# A nanobody against a DUF4279 domain-containing protein

The target, a DUF4279 domain-containing protein from the Telluria group: MDHIIKVCFVLIGTEMLPAEISQKTGISPSREFRRGERNAAKDLPRQNIWALDSDLESDEVLEHWNKLKPVLNGARDTIREIAKSGAAKFTVVIESQHRLPSIIIPSSMAEFAGFVNAVIDIDHLQ

The starting nanobody, numbered sequentially like the target: DVQLQESGGGLVQAGGSLRLSCAASGSLSSMYAVGWWRQAPGKEREFVARINSGGDTYLADSVKGRFTISIDSAENTLALQMNRLKPEDTAVYYCFALGRDDYWGQGTQVTVSS

In silico complex, binder last:
């Protein structure tokens, strides 16, 4: 594998607390943090964060999406409603020591992102 | 680093209107969401209104039907039109942008007298 791709879906800055997001969606997230949970005096994290990782070793976004898709689609209406008070995003992290690879976003991933008004945030790490 | 500057606050009679503006040094259209929060004396800061990257608006129940949020992409400003103001709307209003980091303005005072 010439590079590593990581994909996660994130609800950030929502009024709903992450534990309630998990209850309402029926999804067990990979990471959840309340605002200020890590350091209340510095207000860190500065926003509520609820994140679901694909948790795969794959260099293809499609494989990551195929793992996330059934879980996220099962709660798409609830996710759309929750995201209204904050933001939704996919983070696509690319870890490569060489030239940046081309990235293909599956059409059904783009459709889901559009439905919940999520941005797709591509983060290149070197 | 994005700098946010609010303007348009002031004193207004109940039932009146104000329009707040927020000028940004960076592109508001590149943020995950942009919006307004407010803080009344002795109270916690509370959410007022937000626009996400898809153009959906979301308003707190207490301001629905009275406030409208909008972005002027050409001037890179966020606006809050506040109509039928009530004394309970009295607060410092903060512009907020959520991106890879979060950014806050310094606030503008709105005072609604009866």
């Amino acid at each position: 594998m010439d590079h590593i791709i990581k994909v996660c879906f994130v609800l950030i800055g929502t009024e709903m607390l992450p534990a309630e997001i998990s209850q309402k969606t029926g999804i067990s997230p990979s990471r959840e943090f309340r605002r200020g949970e890590r350091n209340a005096a510095k207000d860190l994290p500065r926003q509520n964060i609820w994140a679901l990782d694909s948790d795969l070793e794959s260099d293809e976004v499609l494989e990551h999406w195929n793992k996330l898709k059934p879980v996220l689609n099962g709660a798409r209406d609830t996710i759309r409603e929750i995201a209204k008070s904050g933001a939704a995003k996919f983070t696509v992290v690319i870890e490569s020591q060489h030239r940046l690879p081309s990235i293909i976003i599956p059409s059904s991933m783009a459709e889901f992102a559009g439905f919940v008004n999520a941005v797709i945030d591509i983060d290149h790490l070197q | 680093d994005v700098q946010l500057q609010e303007s348009g606050g002031g004193l207004v009679q109940a039932g009146g209107s104000l329009r707040l503006s927020c000028a940004a040094s960076g592109s508001l259209s590149s943020m995950y969401a942009v919006g307004w929060w407010r803080q009344a004396p002795g109270k916690e800061r509370e959410f007022v209104a937000r626009i996400n990257s898809g153009g959906d608006t979301y308003l707190a129940d207490s301001v629905k039907g009275r406030f409208t949020i909008s972005i002027d992409s050409a001037e890179n400003t966020l606006a809050l039109q506040m109509n039928r103001l009530k004394p309970e709307d009295t607060a410092v209003y903060y512009c907020f942008a959520l991106g890879r980091d979060d950014y806050w303005g310094q606030g503008t005072q709105v005072t609604v007298s009866s």

All structures and effects described here were computed, and none was measured experimentally.

## The CDR1 and CDR2 side

The first candidate carried Y32->R in the nanobody's CDR1. The tyrosine had packed against target K89 and V119 and hydrogen-bonded to K89 and D121. Predicted binding was far weaker, and no reliable docking arrangement emerged. Arginine probably suited this strand surface poorly, removing the ring and bringing positive charge near K89.

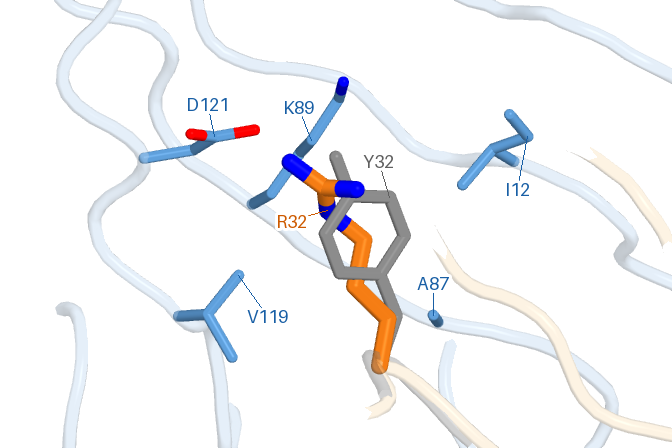
Y32->R overlaid on the starting pose near target K89, V119 and D121, with the old side chain gray, the new one orange and target residues blue. Dashes in these pictures mark polar contacts in a single prediction; the description keeps to bonds found in a majority of the models.

Next came A33->S in CDR1 with D101->R in CDR3. The alanine had grazed target G86 and A87, while the aspartate had no lasting partner. The predicted effect was neutral, and the starting design remained the current lead. Binder D102 lost its hydrogen bond to target Q47, but S33 and R101 stayed peripheral, which may explain the tolerance.

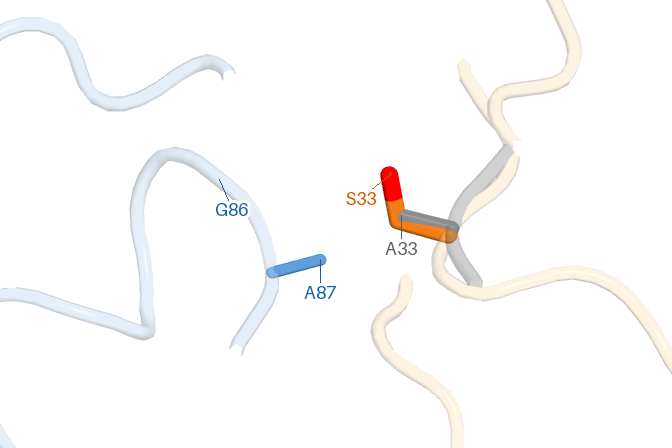
A33->S beside target G86 and A87.

N52->K replaced a CDR2 asparagine that rested against target N117. This candidate was expected to be a much weaker binder. Its placement was uncertain, but a long, charged side chain may have been hard to accommodate against that loop.

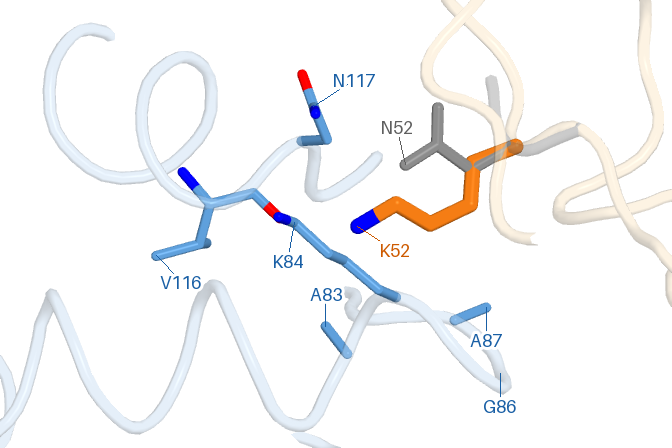
N52->K overlaid on the starting pose near target K84, G86 and N117.

In CDR2, Y58 lay against the target's helical K84 and S85. The mutation Y58->R was predicted to destabilize the complex severely, leaving no dependable model of it. A plausible cause was the exchange of a flat packing surface for a cation beside K84.

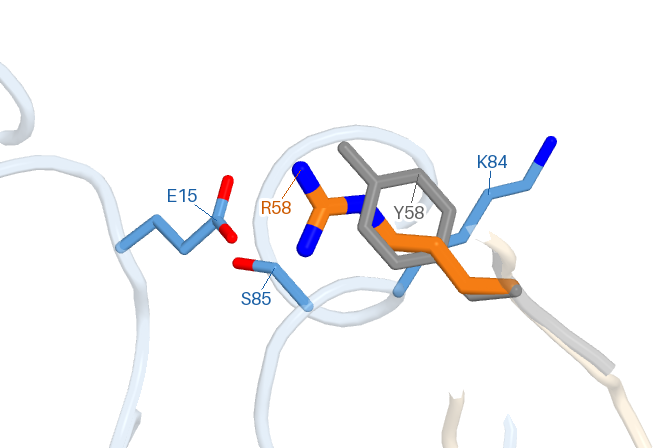
Y58->R overlaid on the starting pose near target E15, K84 and S85.

S53->Y altered a CDR2 serine that only brushed target N117 and V119. It was expected to hurt greatly. The nanobody could not be positioned with confidence, perhaps because the ring needed more room than this edge offered.

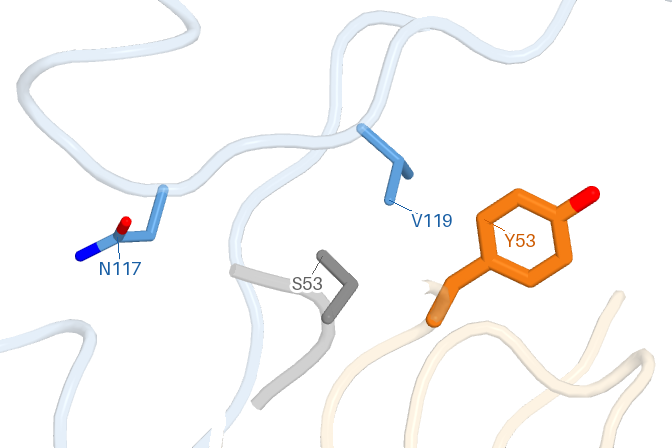
S53->Y beside target N117 and V119.

Another candidate combined Y32->R with R50->Y in CDR2. Y32 had engaged target K89, V119 and D121, while R50 had lain along K84, S85 and G86, hydrogen-bonding to the backbone of K84 and G86. Predicted binding fell sharply, again without a trustworthy arrangement. Since Y32->R had done this alone, the effect of R50->Y remained unknown.

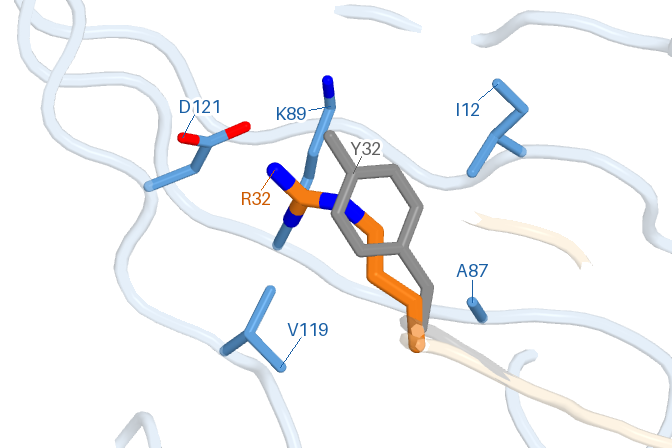
Y32->R overlaid on the starting pose near target K89, V119 and D121.

## The framework face and CDR3

R50->S was paired with F96->L at the base of CDR3. The arginine had covered target K84 to G86, and the phenylalanine had lightly touched target Q47. The predicted effect was positive, making this candidate the current lead.

S50 kept the hydrogen bond to the K84 backbone, while L96 had no persistent contact. Framework W37 now packed on target E15, and framework F47 formed a backbone hydrogen bond to E15 and packed on S85. Binder D56 lost its hydrogen bond to N117, and binder Y58 and L98 left S85 and I12, respectively. Smaller side chains may have let the framework settle closer, though neither mutation could be credited alone.

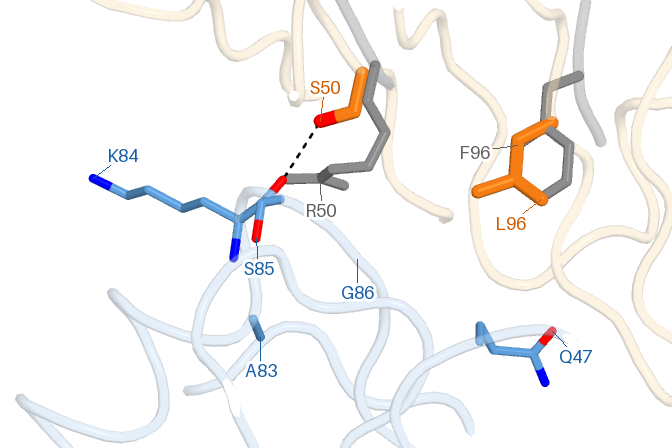
R50->S and F96->L with target Q47, K84, S85 and G86.

D102->S changed a CDR3 aspartate that packed against and hydrogen-bonded to target Q47. Its initial salt bridge to target R46 was already absent in the current lead. The candidate was expected to be a much stronger binder and became the current lead, carrying R50->S and F96->L forward. Serine preserved the hydrogen bond to Q47, probably without the cost of stripping water from an unpaired carboxylate.

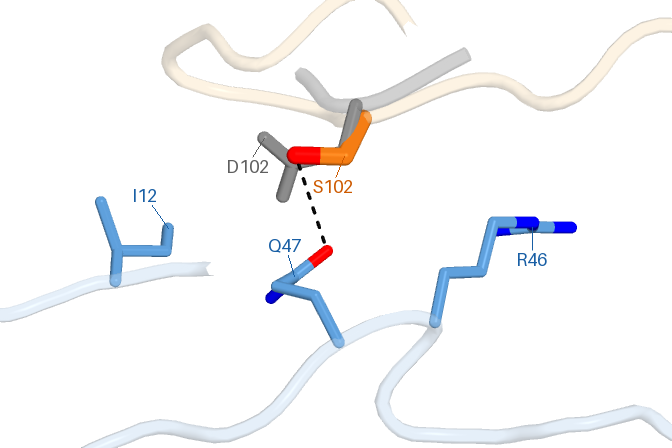
D102->S beside target R46 and Q47.

D56->Y in CDR2 came together with L98->H in CDR3. D56 had only skimmed target N117, whereas L98 had packed against G13, Q47 and G86. The pair was predicted to destabilize the complex markedly.

Y56 found no steady partner, and H98 lay against target I12, Q47 and A87. Despite gains that included a salt bridge from binder E44 to target R34, binder Y32 lost its hydrogen bond to K89, and the W37 packing and F47 hydrogen bond at target E15 disappeared. Those losses may have outweighed the gains.

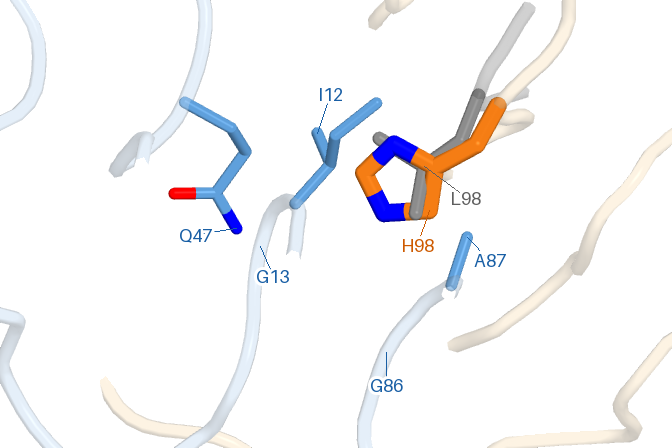
L98->H among target I12, G13, Q47, G86 and A87.

S102->E replaced the serine that hydrogen-bonded to target Q47. The predicted effect was strongly negative. Glutamate packed against target R46 and Q47 without forming that bond or a salt bridge. Binder L98 lost Q47, and framework W104 lost its packing on target R35 and its hydrogen bond to the R46 backbone. As with aspartate, a larger, acidic side chain seemed a poor fit despite the nearby arginine.

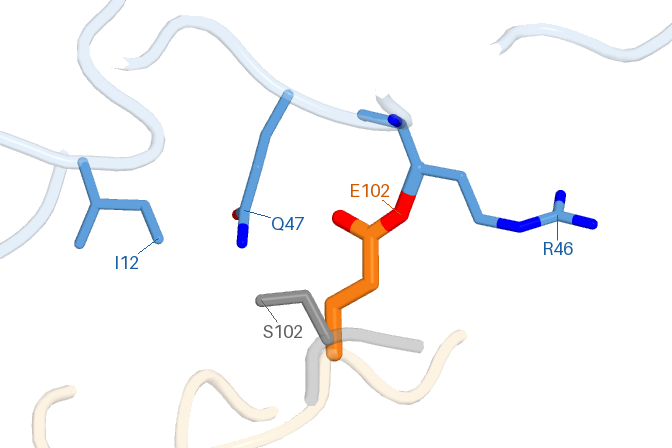
S102->E beside target R46 and Q47.

## The loops facing the target's strands and N117

D56->N removed the charge from a CDR2 residue in faint contact with target N117. Predicted binding was essentially unchanged, and the current lead was retained. The asparagine touched N117 just as lightly, suggesting that this charge mattered little.

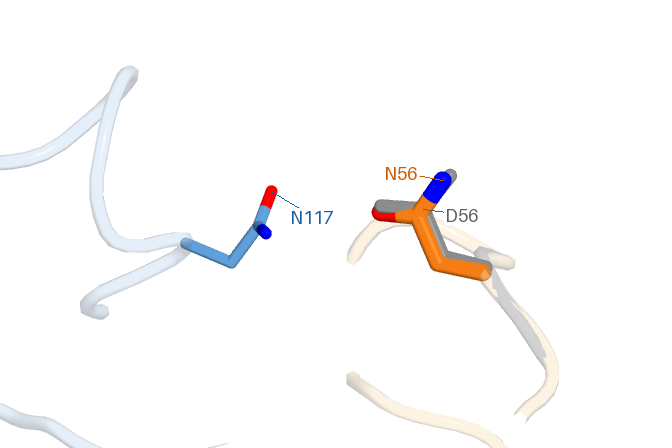
D56->N beside target N117.

In CDR3, G99 sat at the fringe of target I12. G99->R was expected to hurt. Arginine came no closer to I12, and although some neighboring contacts formed, binder R100 lost its packing on target D121 and its hydrogen bond to the I122 backbone. Binder W104 also lost its bond to the target R46 backbone. Glycine's flexibility may have helped the loop position these residues.

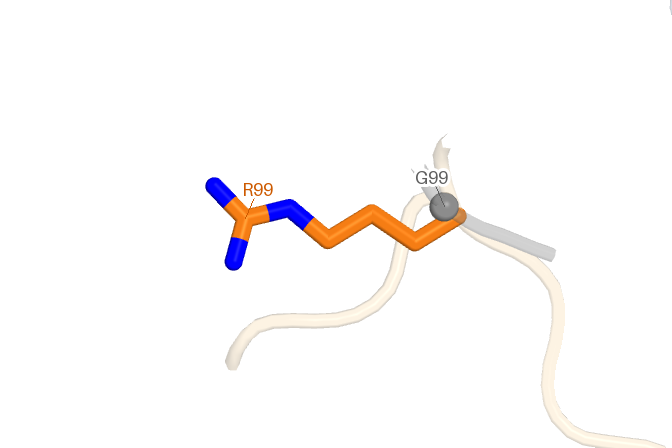
Close-up of G99->R, with no target residue near enough to be drawn.

Y32->Q was combined with Y58->F. In the current lead, Y32 still engaged target K89, V119 and D121, while Y58 packed on K84 and hydrogen-bonded to N117. The candidate was expected to bind about as well and was not adopted.

The nanobody shifted, with Q32 packing on target A87 and V119 and hydrogen-bonding to the A88 backbone, and F58 resting on S85. Binder W37 moved from target E15 to G13 and Q47, while binder F47 and S50 lost their hydrogen bonds. The new contacts apparently offset the lost ones.

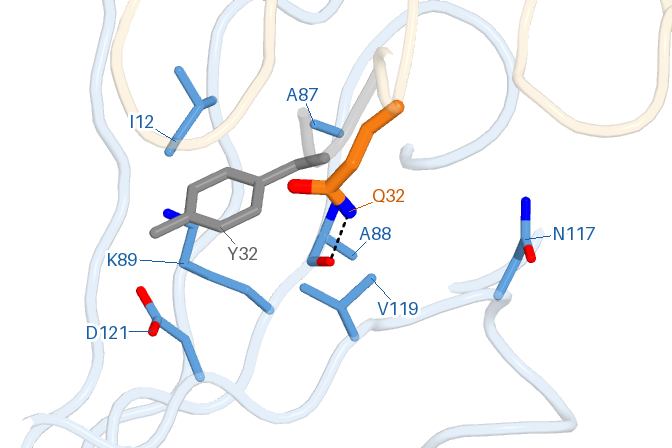
Y32->Q among target A87, A88, K89, V119 and D121.

Y32->F and S53->K changed the tyrosine bonded to target K89 and D121 and a serine that grazed V119. Predicted binding was weaker. F32 packed on K89, V119 and D121 but lacked the hydroxyl needed for hydrogen bonding. K53 packed on V119, and binder F47 lost its bond to target E15. The missing hydroxyl was a plausible cause, but the lysine could also have contributed.

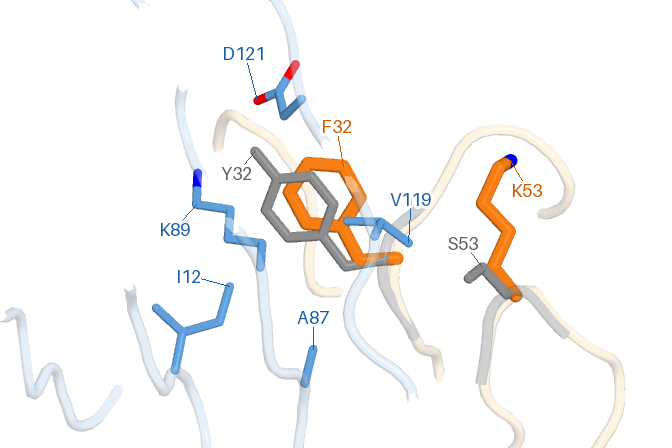
Y32->F and S53->K with target K89, V119 and D121.

Y32->S with Y58->F replaced the tyrosines that hydrogen-bonded to target K89 and D121 and to N117, respectively. This candidate was expected to be a far weaker binder. S32 scarcely reached A87, K89 and V119, and F58 kept only the packing on K84. Because the glutamine candidate also carried F58, the gap between them traced to position 32, where serine was probably too short.

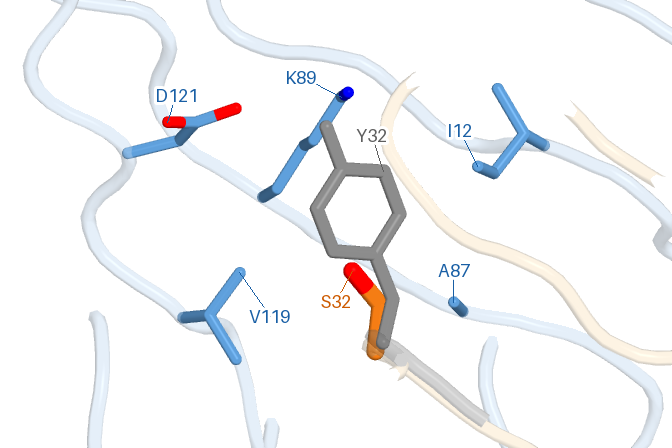
Y32->S near target A87, K89, V119 and D121.

L98->H, on its own, replaced the leucine lying against target G13, Q47 and G86. It was predicted to destabilize the complex, though less than when paired with D56->Y. Histidine contacted I12, Q47, G86 and A87, but binder Y32 again lost its hydrogen bond to K89, and binder R100 lost its packing on D121. The rigid, polar ring may have disturbed the seating of its neighbors.

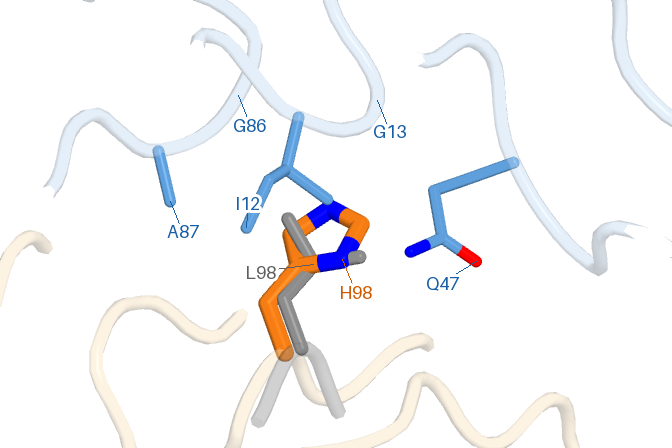
L98->H among target I12, G13, Q47, G86 and A87.

## What the target asks of a binder

The best design carried R50->S, F96->L and D102->S, and was expected to be a far stronger binder than the starting nanobody.

Its sequence: DVQLQESGGGLVQAGGSLRLSCAASGSLSSMYAVGWWRQAPGKEREFVASINSGGDTYLADSVKGRFTISIDSAENTLALQMNRLKPEDTAVYYCLALGRDSYWGQGTQVTVSS

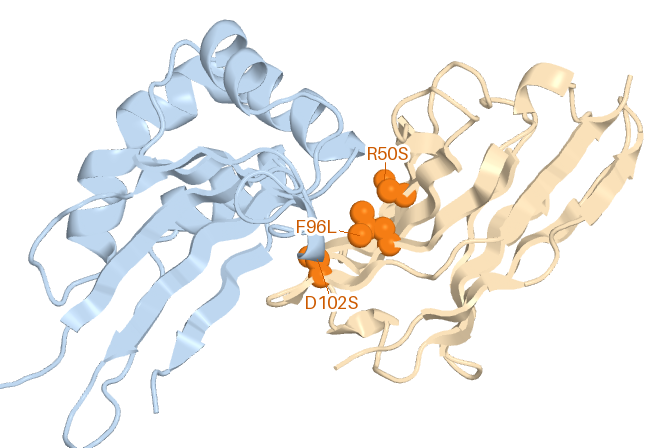
The final complex, with the target pale blue, the binder pale orange and side chains that differ from the start shown as orange spheres.

The predictions favored tyrosine at binder position 32, supplying both packing and hydrogen bonds around target K89, V119 and D121. Glutamine was tolerated alongside F58, in a shifted pose. They also favored an aromatic residue at 58 against target K84, leucine at 98, glycine at 99 and, most clearly, a small, neutral serine at 102 facing target Q47.

Binder S50 and L96 were favored as a pair, accompanied by packing of framework W37 and F47 on target E15. Binder R100, salt-bridged to target D121, and W104, against target R35 and R46, also carried the modelled interface but were never varied.

The predictions argued against arginine at binder positions 32, 58 and 99, lysine at 52, tyrosine at 53, serine at 32, histidine at 98 and acidic residues at 102. Added bulk or charge tended to be unfavorable, even when it brought new contacts.